# Reading the interface between an antibody Fv and a Natrinema cupin

The starting design is an antibody Fv, made of VH and VL chains, that sits across several surface loops and a helical stretch of a cupin from Natrinema. The structures and outcomes described here all come from prediction, and no binding has been measured.

Target sequence, possibly one domain of the protein: MRYSVVDPGDLERVDERPCDLRRLSDAAGMENVAINRFDAEPGEQLPLAYHSHETQEEVFVVLSGTLHVETPDEEFTVPQGSLFAVEPGAPQRAYNPDDADDSVSVIAVGAPAVDGDAVPYEPEE

Starting design: VH: QVQLVQSGAEVKKPGSSVKVSCKASGGLRSMPIASWVRQAPGQGLEWMGGIIIVSKKANYAQKFQGRVTITADESSAYMELSSLRSEDTAVYYCATLIDTDTGYTVYYWGQGTLVTVSS VL: DIQMTQSPSTLSASVGDRVTITCRASQNIYKYVAWYQQKPGKAPNLLIYKASNLQTGVPSRFSGSGSGTEFTLTISSLQPDDLATYYCQQINKRYTFGQGTKVEVK

Computed backbone of the complex, before any changes:
Amino acid sequence: MRYSVVDPGDLERVDERPCDLRRLSDAAGMENVAINRFDAEPGEQLPLAYHSHETQEEVFVVLSGTLHVETPDEEFTVPQGSLFAVEPGAPQRAYNPDDADDSVSVIAVGAPAVDGDAVPYEPEE
Amino acid sequence: QVQLVQSGAEVKKPGSSVKVSCKASGGLRSMPIASWVRQAPGQGLEWMGGIIIVSKKANYAQKFQGRVTITADESSAYMELSSLRSEDTAVYYCATLIDTDTGYTVYYWGQGTLVTVSS
Amino acid sequence: DIQMTQSPSTLSASVGDRVTITCRASQNIYKYVAWYQQKPGKAPNLLIYKASNLQTGVPSRFSGSGSGTEFTLTISSLQPDDLATYYCQQINKRYTFGQGTKVEVK
Repeated sequence: MRYSVVDPGDLERVDERPCDLRRLSDAAGMENVAINRFDAEPGEQLPLAYHSHETQEEVFVVLSGTLHVETPDEEFTVPQGSLFAVEPGAPQRAYNPDDADDSVSVIAVGAPAVDGDAVPYEPEE
Repeated sequence: QVQLVQSGAEVKKPGSSVKVSCKASGGLRSMPIASWVRQAPGQGLEWMGGIIIVSKKANYAQKFQGRVTITADESSAYMELSSLRSEDTAVYYCATLIDTDTGYTVYYWGQGTLVTVSS
Repeated sequence: DIQMTQSPSTLSASVGDRVTITCRASQNIYKYVAWYQQKPGKAPNLLIYKASNLQTGVPSRFSGSGSGTEFTLTISSLQPDDLATYYCQQINKRYTFGQGTKVEVK
């Protein structure tokens, strides 16, 4: 098939994730980009752990709610309709804080689509 | 990088329980998911279940539902198997994976813990 | 749970031979399969993750392929150090293993 439509609602939630993850690019059979839908309730985080990628650029596009991103240097808030870009080697942890009013919905895009690229980050105390 | 160290071998009687622990050298953060896999003598690998460290949510293989409990505290992950039978004699491994934003895994394995169930 | 059916159960081969091991999933698991090597008395070692990615430190004679329900591990030229039991594992959900393939010297 040359074309496809992937509806996140038609996919099963991925097991063993801290929030609702749906794998869009894999369902579409794409090989060069990783595209995922995340929906995080207040208090949930997107990744399993605070991390950086060695080679992958990563973008978070906020569809609804407000995304918070912890980095070693500062905290970012990313409102609906805005994009947060992460260069290779930059540690981050995207989340929805405990006191948020709403869930946050995000499309995450990673390129190139690489596996085993994540490096855990241990924040300084 | 990550070294997983498990508790020592145990000898148990049928009907009892066993609890095996697993500790990561870099702390529990370097073990975002703790998985438990067993292998009976001369047999294959059998996934028992796992736990997400940040949320403490556990998931279990159908075969072990109701007999296995997987938990974690600040320092370690644990697997407890109840109502032991001789067929539960096996080496029990903890294993972990390293997360990516795209949800993919690289397993590191503990050294294994021999549990012998005999009368 | 997703069943993983591995074939063959035992394989006899000579040093230098091309070895092929197949694993079939009971449902679509996209590319979410890993391959392991295990020698007696040792924990398994990861060879391949997400169907085709070679783990760091694994010799390039190992390769993996497949998607959907059928997956293959290939050793292009068998070496003495490769005599072991090999397992596939689906890493889509509740991470079941294949029953294993023992590779022996002819």

Numbering is sequential along each chain. Residues marked VH or VL belong to the binder, and all others to the target.

VH I33, I52 and V54 present nonpolar side chains to a patch formed by target E16, R17, P18, Q45 and L48, while CDR-H3 reaches target R17, H51 and E58. The light chain faces mostly acidic ground. Its CDR-L1 meets target R23, D26 and A27, its CDR-L2 meets D115, and its CDR-L3 lies along E12, D15 and E16. Each trial makes substitutions in the parent sequence, meaning the best design so far, and is judged against it.

1. How is binding expected to change with VH P32→V, VL Y32→D and VL Y95→H? It is likely to be greatly impaired. In the parent sequence, VH P32 rests against target L48 and A49, VL Y32 hydrogen-bonds to target R23 and D26, and VL Y95 hydrogen-bonds to target E16. The variant cannot be placed reliably, so its contacts are unknown. One plausible cause is that VL D32 replaces a broad ring with a negative charge beside the acidic target D26, although the three substitutions cannot be separated. None is kept.

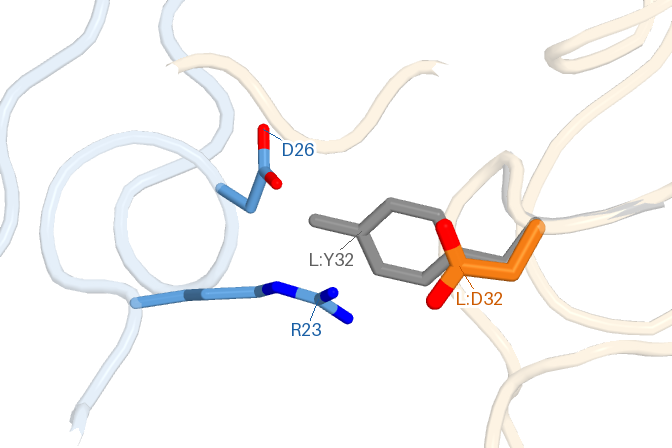
VL Y32→D near target R23 and D26, with the variant overlaid on the earlier pose, the old side chain in gray, the new one in orange and target residues in blue. Here and below, any dashes link polar atoms that lie close in one sampled model; the text follows the consensus of the predictions, so the two can differ.

2. Does VL K93→Q make binding tighter, looser or the same? Tighter, the prediction says. In CDR-L3, the lysine forms a salt bridge with target E12 and lies against D15. Glutamine keeps the D15 contact and hydrogen-bonds to E12 instead, while elsewhere VH R29 loses touch with target P123. The gain belongs to this substitution alone, though the contacts do not fully explain it. An exposed salt bridge is often worth little, and a neutral amide may serve this loop at a lower cost in shed water. The variant becomes the parent sequence.

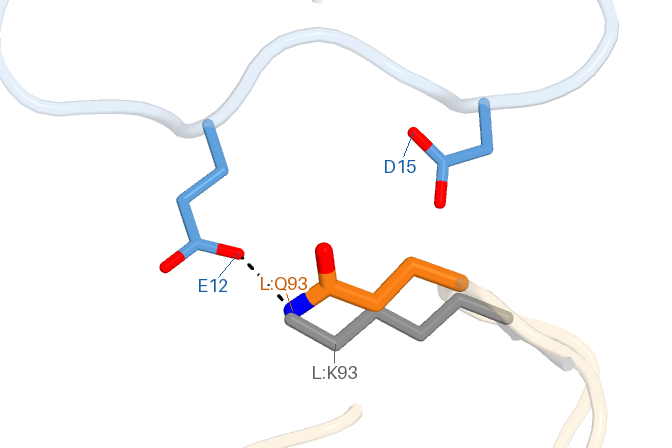
VL K93→Q with target E12 and D15.

3. Would swapping in VH P32→G and VL Y49→W be an upgrade? No, it is predicted to be a wash. Glycine at VH 32 only grazes target L48, where proline sits snugly. Tryptophan at the framework position VL 49 covers target D115, as tyrosine does. Elsewhere VH T102 gains contacts with target Q56, A108 and G110, and VH K57 loses a salt bridge it makes with target E44 in the current parent sequence. Gains and losses may offset each other, and neither substitution is carried forward.

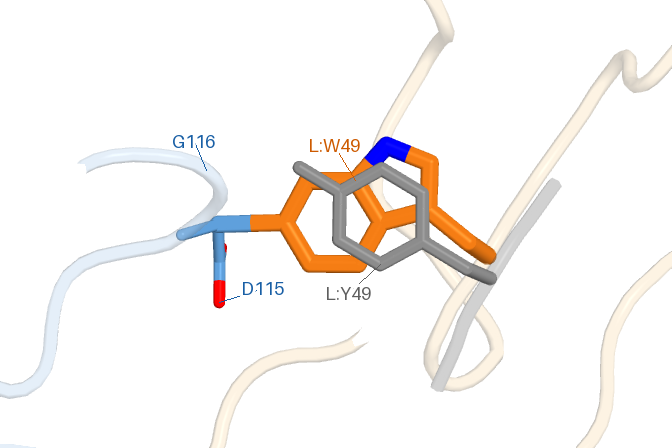
VL Y49→W with target D115 and G116.

4. Does a variant with VH V54→I, VH L97→H and VL Y32→I retain less affinity than the parent sequence? Yes, it is predicted to retain less. Isoleucine at VH 54 keeps the contact with target Q45 but loses P18. Histidine at VH 97 brushes target L48, where leucine has no lasting contact. Isoleucine at VL 32 gives up the hydrogen bond to target D26 and hardly reaches either D26 or R23. The links from VH K57 to target E44 and from VL N53 to target D115 also go. A branched side chain is probably a poor replacement for the flat ring at VL 32, but the blame may be shared. The parent sequence stands.

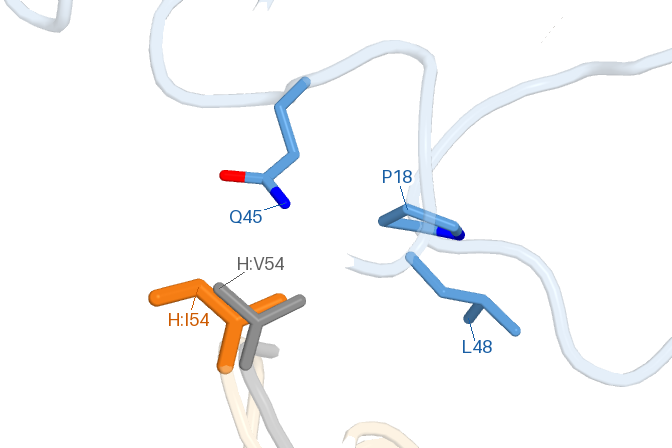
VH V54→I with target P18, Q45 and L48.

5. If VL N92→Y and VL Q93→Y are introduced, does binding go down? Yes, computed binding drops. Asparagine at VL 92 only skims target V14 and D15, whereas tyrosine settles against E12. At VL 93, however, tyrosine loses glutamine's hydrogen bond to target E12 and most of its contact with D15. The binder shifts, separating VL R94 from target D15, VH P32 from target L48 and VH K57 from target E44. Two neighboring rings may be too bulky for this stretch of CDR-L3, and the pair is set aside.

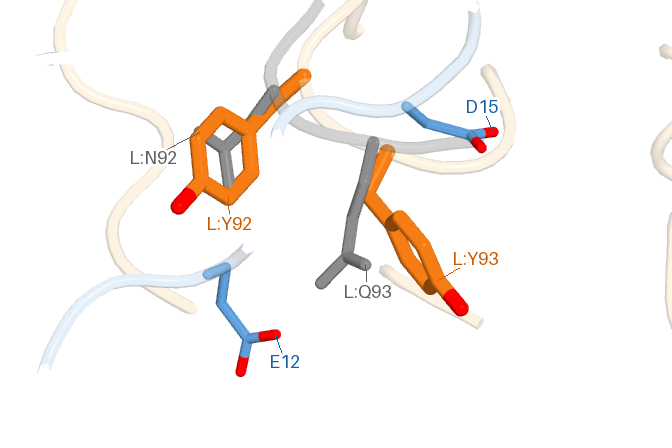
VL Q93→Y and VL N92→Y with target E12 and D15.

6. What is the expected effect of VH D99→E with VH D101→F? Binding is likely comparable to that of the parent sequence. Glutamate at VH 99 preserves the salt bridges to target R17 and R23 but loses aspartate's close fit against R17 and L48. Phenylalanine at VH 101 removes a negative charge near target E58, keeps the backbone hydrogen bond to N36, and nestles against F38, E58 and A108. That looks like better chemistry, yet the pair brings no net gain and is not kept.

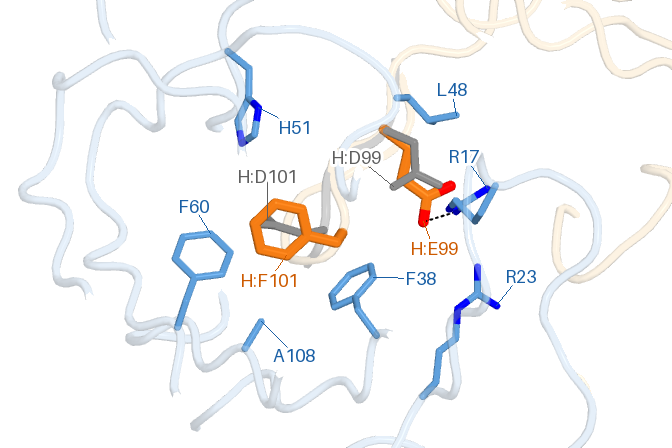
VH D101→F and VH D99→E among target R17, R23, F38, L48, H51, F60 and A108.

7. What is the verdict on VH L97→I: tighter, looser or the same? About the same, as modelled. Neither side chain makes a persistent contact with the target from this CDR-H3 position, so exchanging one isomer for the other plausibly matters little. Elsewhere VH K57 trades target E44 for the backbone of D15, and VL Y49 picks up target G116. The parent sequence is unchanged.

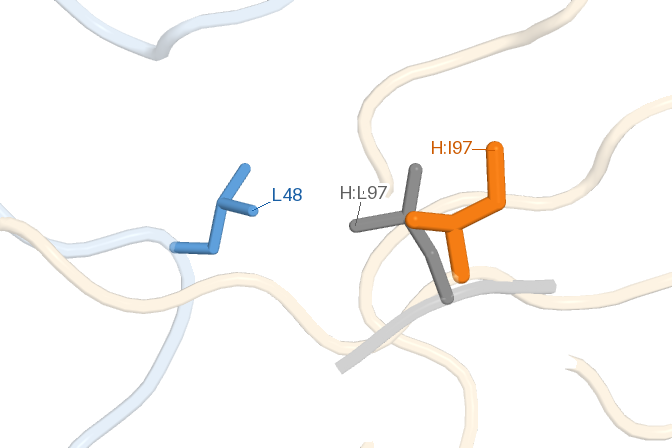
VH L97→I with target L48.

8. Suppose VH T100→V, VH T102→G and VL Y95→R go in together: is that an upgrade? No, the prediction is roughly even. VH 100 loses its backbone hydrogen bond to target R17 and moves its contact from A118 to L48. VH 102 exchanges contact with target A34 for a backbone hydrogen bond to R23. Arginine at VL 95 forms a salt bridge with target E16, in place of tyrosine's hydrogen bond to the D15 backbone. Meanwhile VH P32 parts from target L48, and VL N53 from target D115. The new charge pair suits the acidic loop, but losses may mask any benefit. None of the three is carried forward.

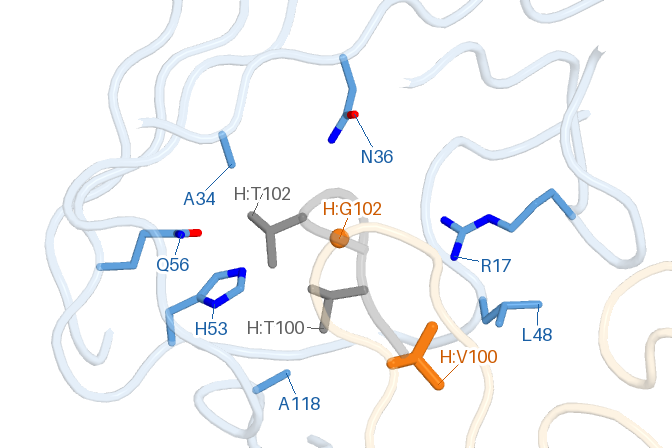
VH T100→V and VH T102→G among target R17, A34, N36, L48, H53, Q56 and A118.

9. Do VH Y104→S, VL Y30→F and VL Y32→F leave the binder with less affinity? No, it is expected to retain about the same. Serine at VH 104 abandons tyrosine's contacts with target D115 and G116. Phenylalanine at VL 30 adds target D26 to its contact with A27. At VL 32, phenylalanine still lies across target R23 and D26 but cannot hydrogen-bond to D26. VH K57 also loses target E44, and VL Q93 its fit against target D15. Taken with trials 1 and 4, this suggests that the ring at VL 32 matters more than its hydroxyl. The parent sequence stays.

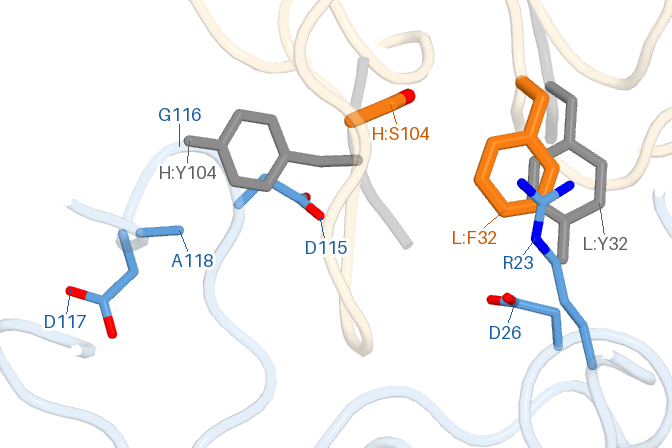
VH Y104→S and VL Y32→F with target R23, D26 and D115 through A118.

10. Does binding fall on introducing VH D101→P and VL R94→N? Yes, it is predicted to fall. Proline at VH 101 removes the like charge near target E58, keeps the backbone hydrogen bond to N36, and tucks against F38, L46, P47 and F60. Asparagine at VL 94 forfeits arginine's salt bridge and backbone hydrogen bond to target D15. The heavy chain gains contacts with target A49, H53 and Q56, but the links from VH K57 to target E44 and from VL N53 to target D115 disappear. Losing the grip on D15 is a reasonable explanation, though proline could also strain CDR-H3. Both substitutions are dropped.

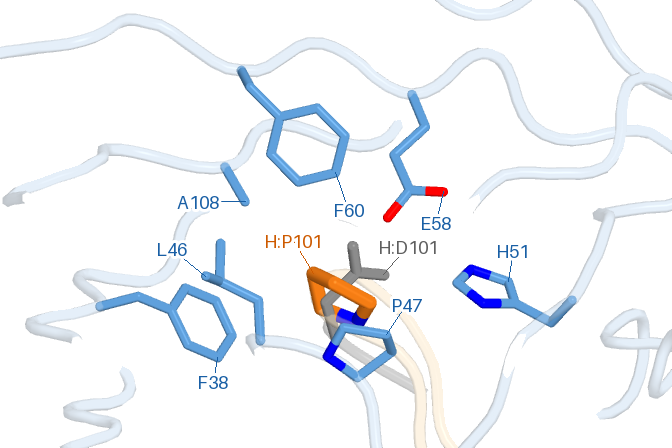
VH D101→P among target F38, L46, P47, H51, E58, F60 and A108.

11. How should VH R29→Y, VH P32→V and VL N92→Y compare with the parent sequence? Binding is likely improved. VH 29 gives up its contact with target E122, while valine at VH 32 covers target A49 as well as L48, a good match for these nonpolar residues. Tyrosine at VL 92 lightly touches target E12 and R23 instead of V14 and D15, and VH N59 gains a hydrogen bond to the target D15 backbone. No single substitution can take the credit. Still, the result points toward the other substitutions as the trouble in trial 1, and toward VL Q93→Y or the adjacent rings in trial 5. All three enter the parent sequence.

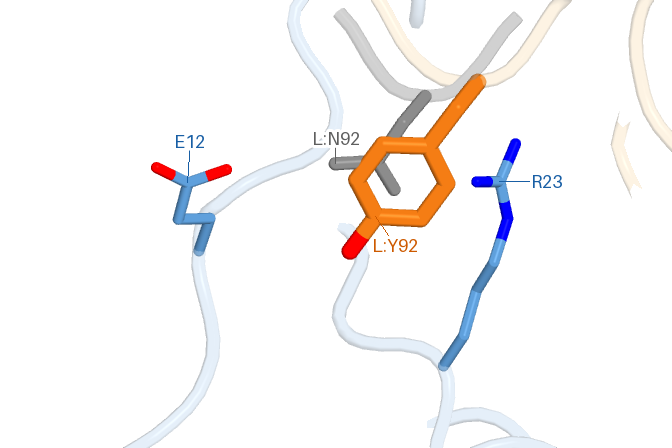
VL N92→Y with target E12 and R23.

12. With VL Q55→E, is binding tighter, looser or the same? Essentially the same, by prediction. Neither glutamine nor glutamate at this CDR-L2 position engages the target consistently. The added charge presumably sits too far away to matter, and it is not kept.

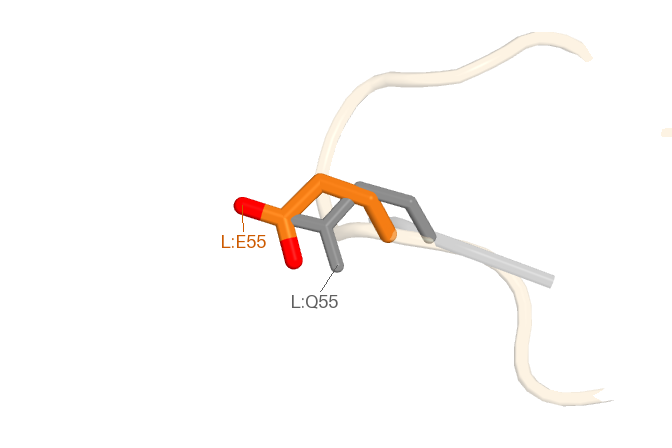
VL Q55→E, with no target residue near enough to be drawn.

13. Would VH T105→S with VL Y95→R be an upgrade? Yes, a predicted upgrade. VH 105 stays clear of the target as either threonine or serine. At VL 95, a ring resting against target E16 gives way to an arginine that forms a salt bridge with it, although VH N59 loses its hydrogen bond to the target D15 backbone. The charge pair is the more evident explanation. However, the same arginine brings no net gain in trial 8, so its value may depend on the surrounding sequence, and the serine could act indirectly. Both are carried forward.

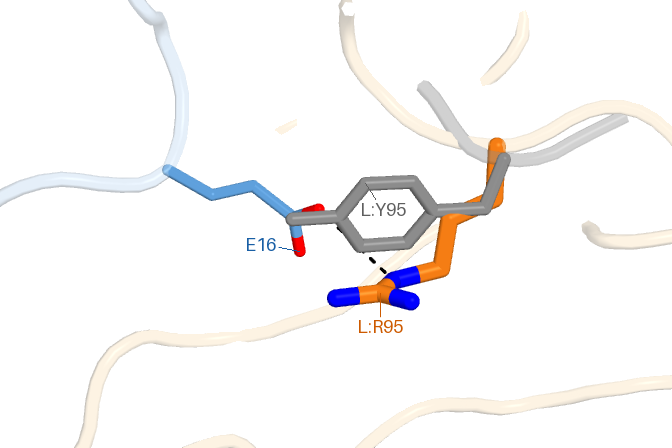
VL Y95→R with target E16.

14. Does a variant with VH S30→F and VH T102→Y hold less affinity? No, predicted affinity stays about level. VH 30 remains out of contact with either side chain. Tyrosine at VH 102 reaches target R17 and F38, whereas threonine has no regular partner in this parent sequence. As in trial 6, an added ring in CDR-H3 makes new contacts without a net benefit. Neither substitution is kept.

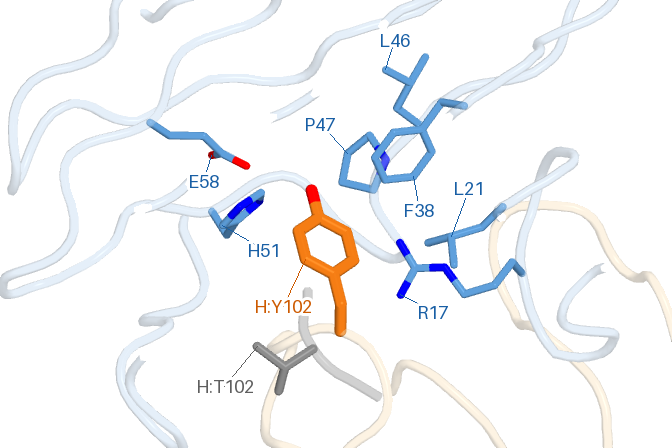
VH T102→Y among target R17, L21, F38, L46, P47, H51 and E58.

The best design overall is that of trial 13, which carries VH R29→Y, P32→V and T105→S together with VL N92→Y, K93→Q and Y95→R. Its interface is modelled with confidence, and it is predicted to bind far better than the starting design.

Final design: VH: QVQLVQSGAEVKKPGSSVKVSCKASGGLYSMVIASWVRQAPGQGLEWMGGIIIVSKKANYAQKFQGRVTITADESSAYMELSSLRSEDTAVYYCATLIDTDTGYSVYYWGQGTLVTVSS VL: DIQMTQSPSTLSASVGDRVTITCRASQNIYKYVAWYQQKPGKAPNLLIYKASNLQTGVPSRFSGSGSGTEFTLTISSLQPDDLATYYCQQIYQRRTFGQGTKVEVK

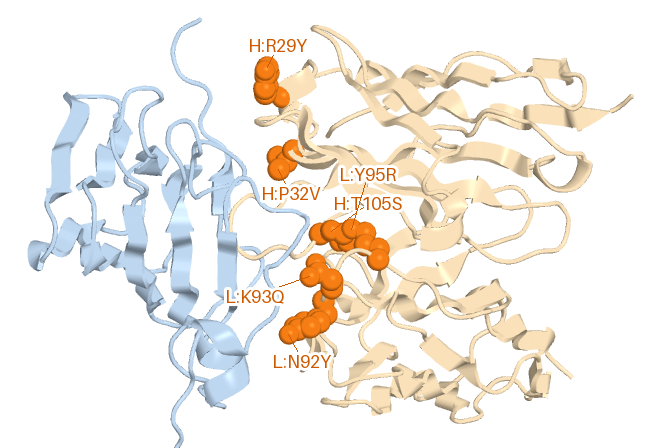
The whole final complex, with the target in pale blue, the binder in pale orange and the side chains that differ from the start as orange spheres.

The predictions favor a binder whose CDR-L3 complements the target's acidic loop from E12 to E16. That means glutamine at VL 93 to hydrogen-bond to the backbone of target R13 and D15, with arginines at VL 94 and 95 to pair with D15 and E16. They also favor aromatic rings at VL 30, 32 and 92 over target R23, D26 and A27. Target D115 is held by a ring at VL 49, a positive charge at VL 50 and a hydrogen-bonding amide at VL 53. On the heavy chain, compact nonpolar side chains at VH 32, 33, 52 and 54 cover target L48 and the patch around E16, R17, P18 and Q45.

The changes to avoid, each seen only alongside other substitutions, are an acid or a branched aliphatic residue at VL 32, tyrosine at VL 93 next to another at VL 92, and loss of the arginine at VL 94. Extra nonpolar contact from CDR-H3 brings no predicted gain in the combinations tried, and that loop makes no stable contact in the final model.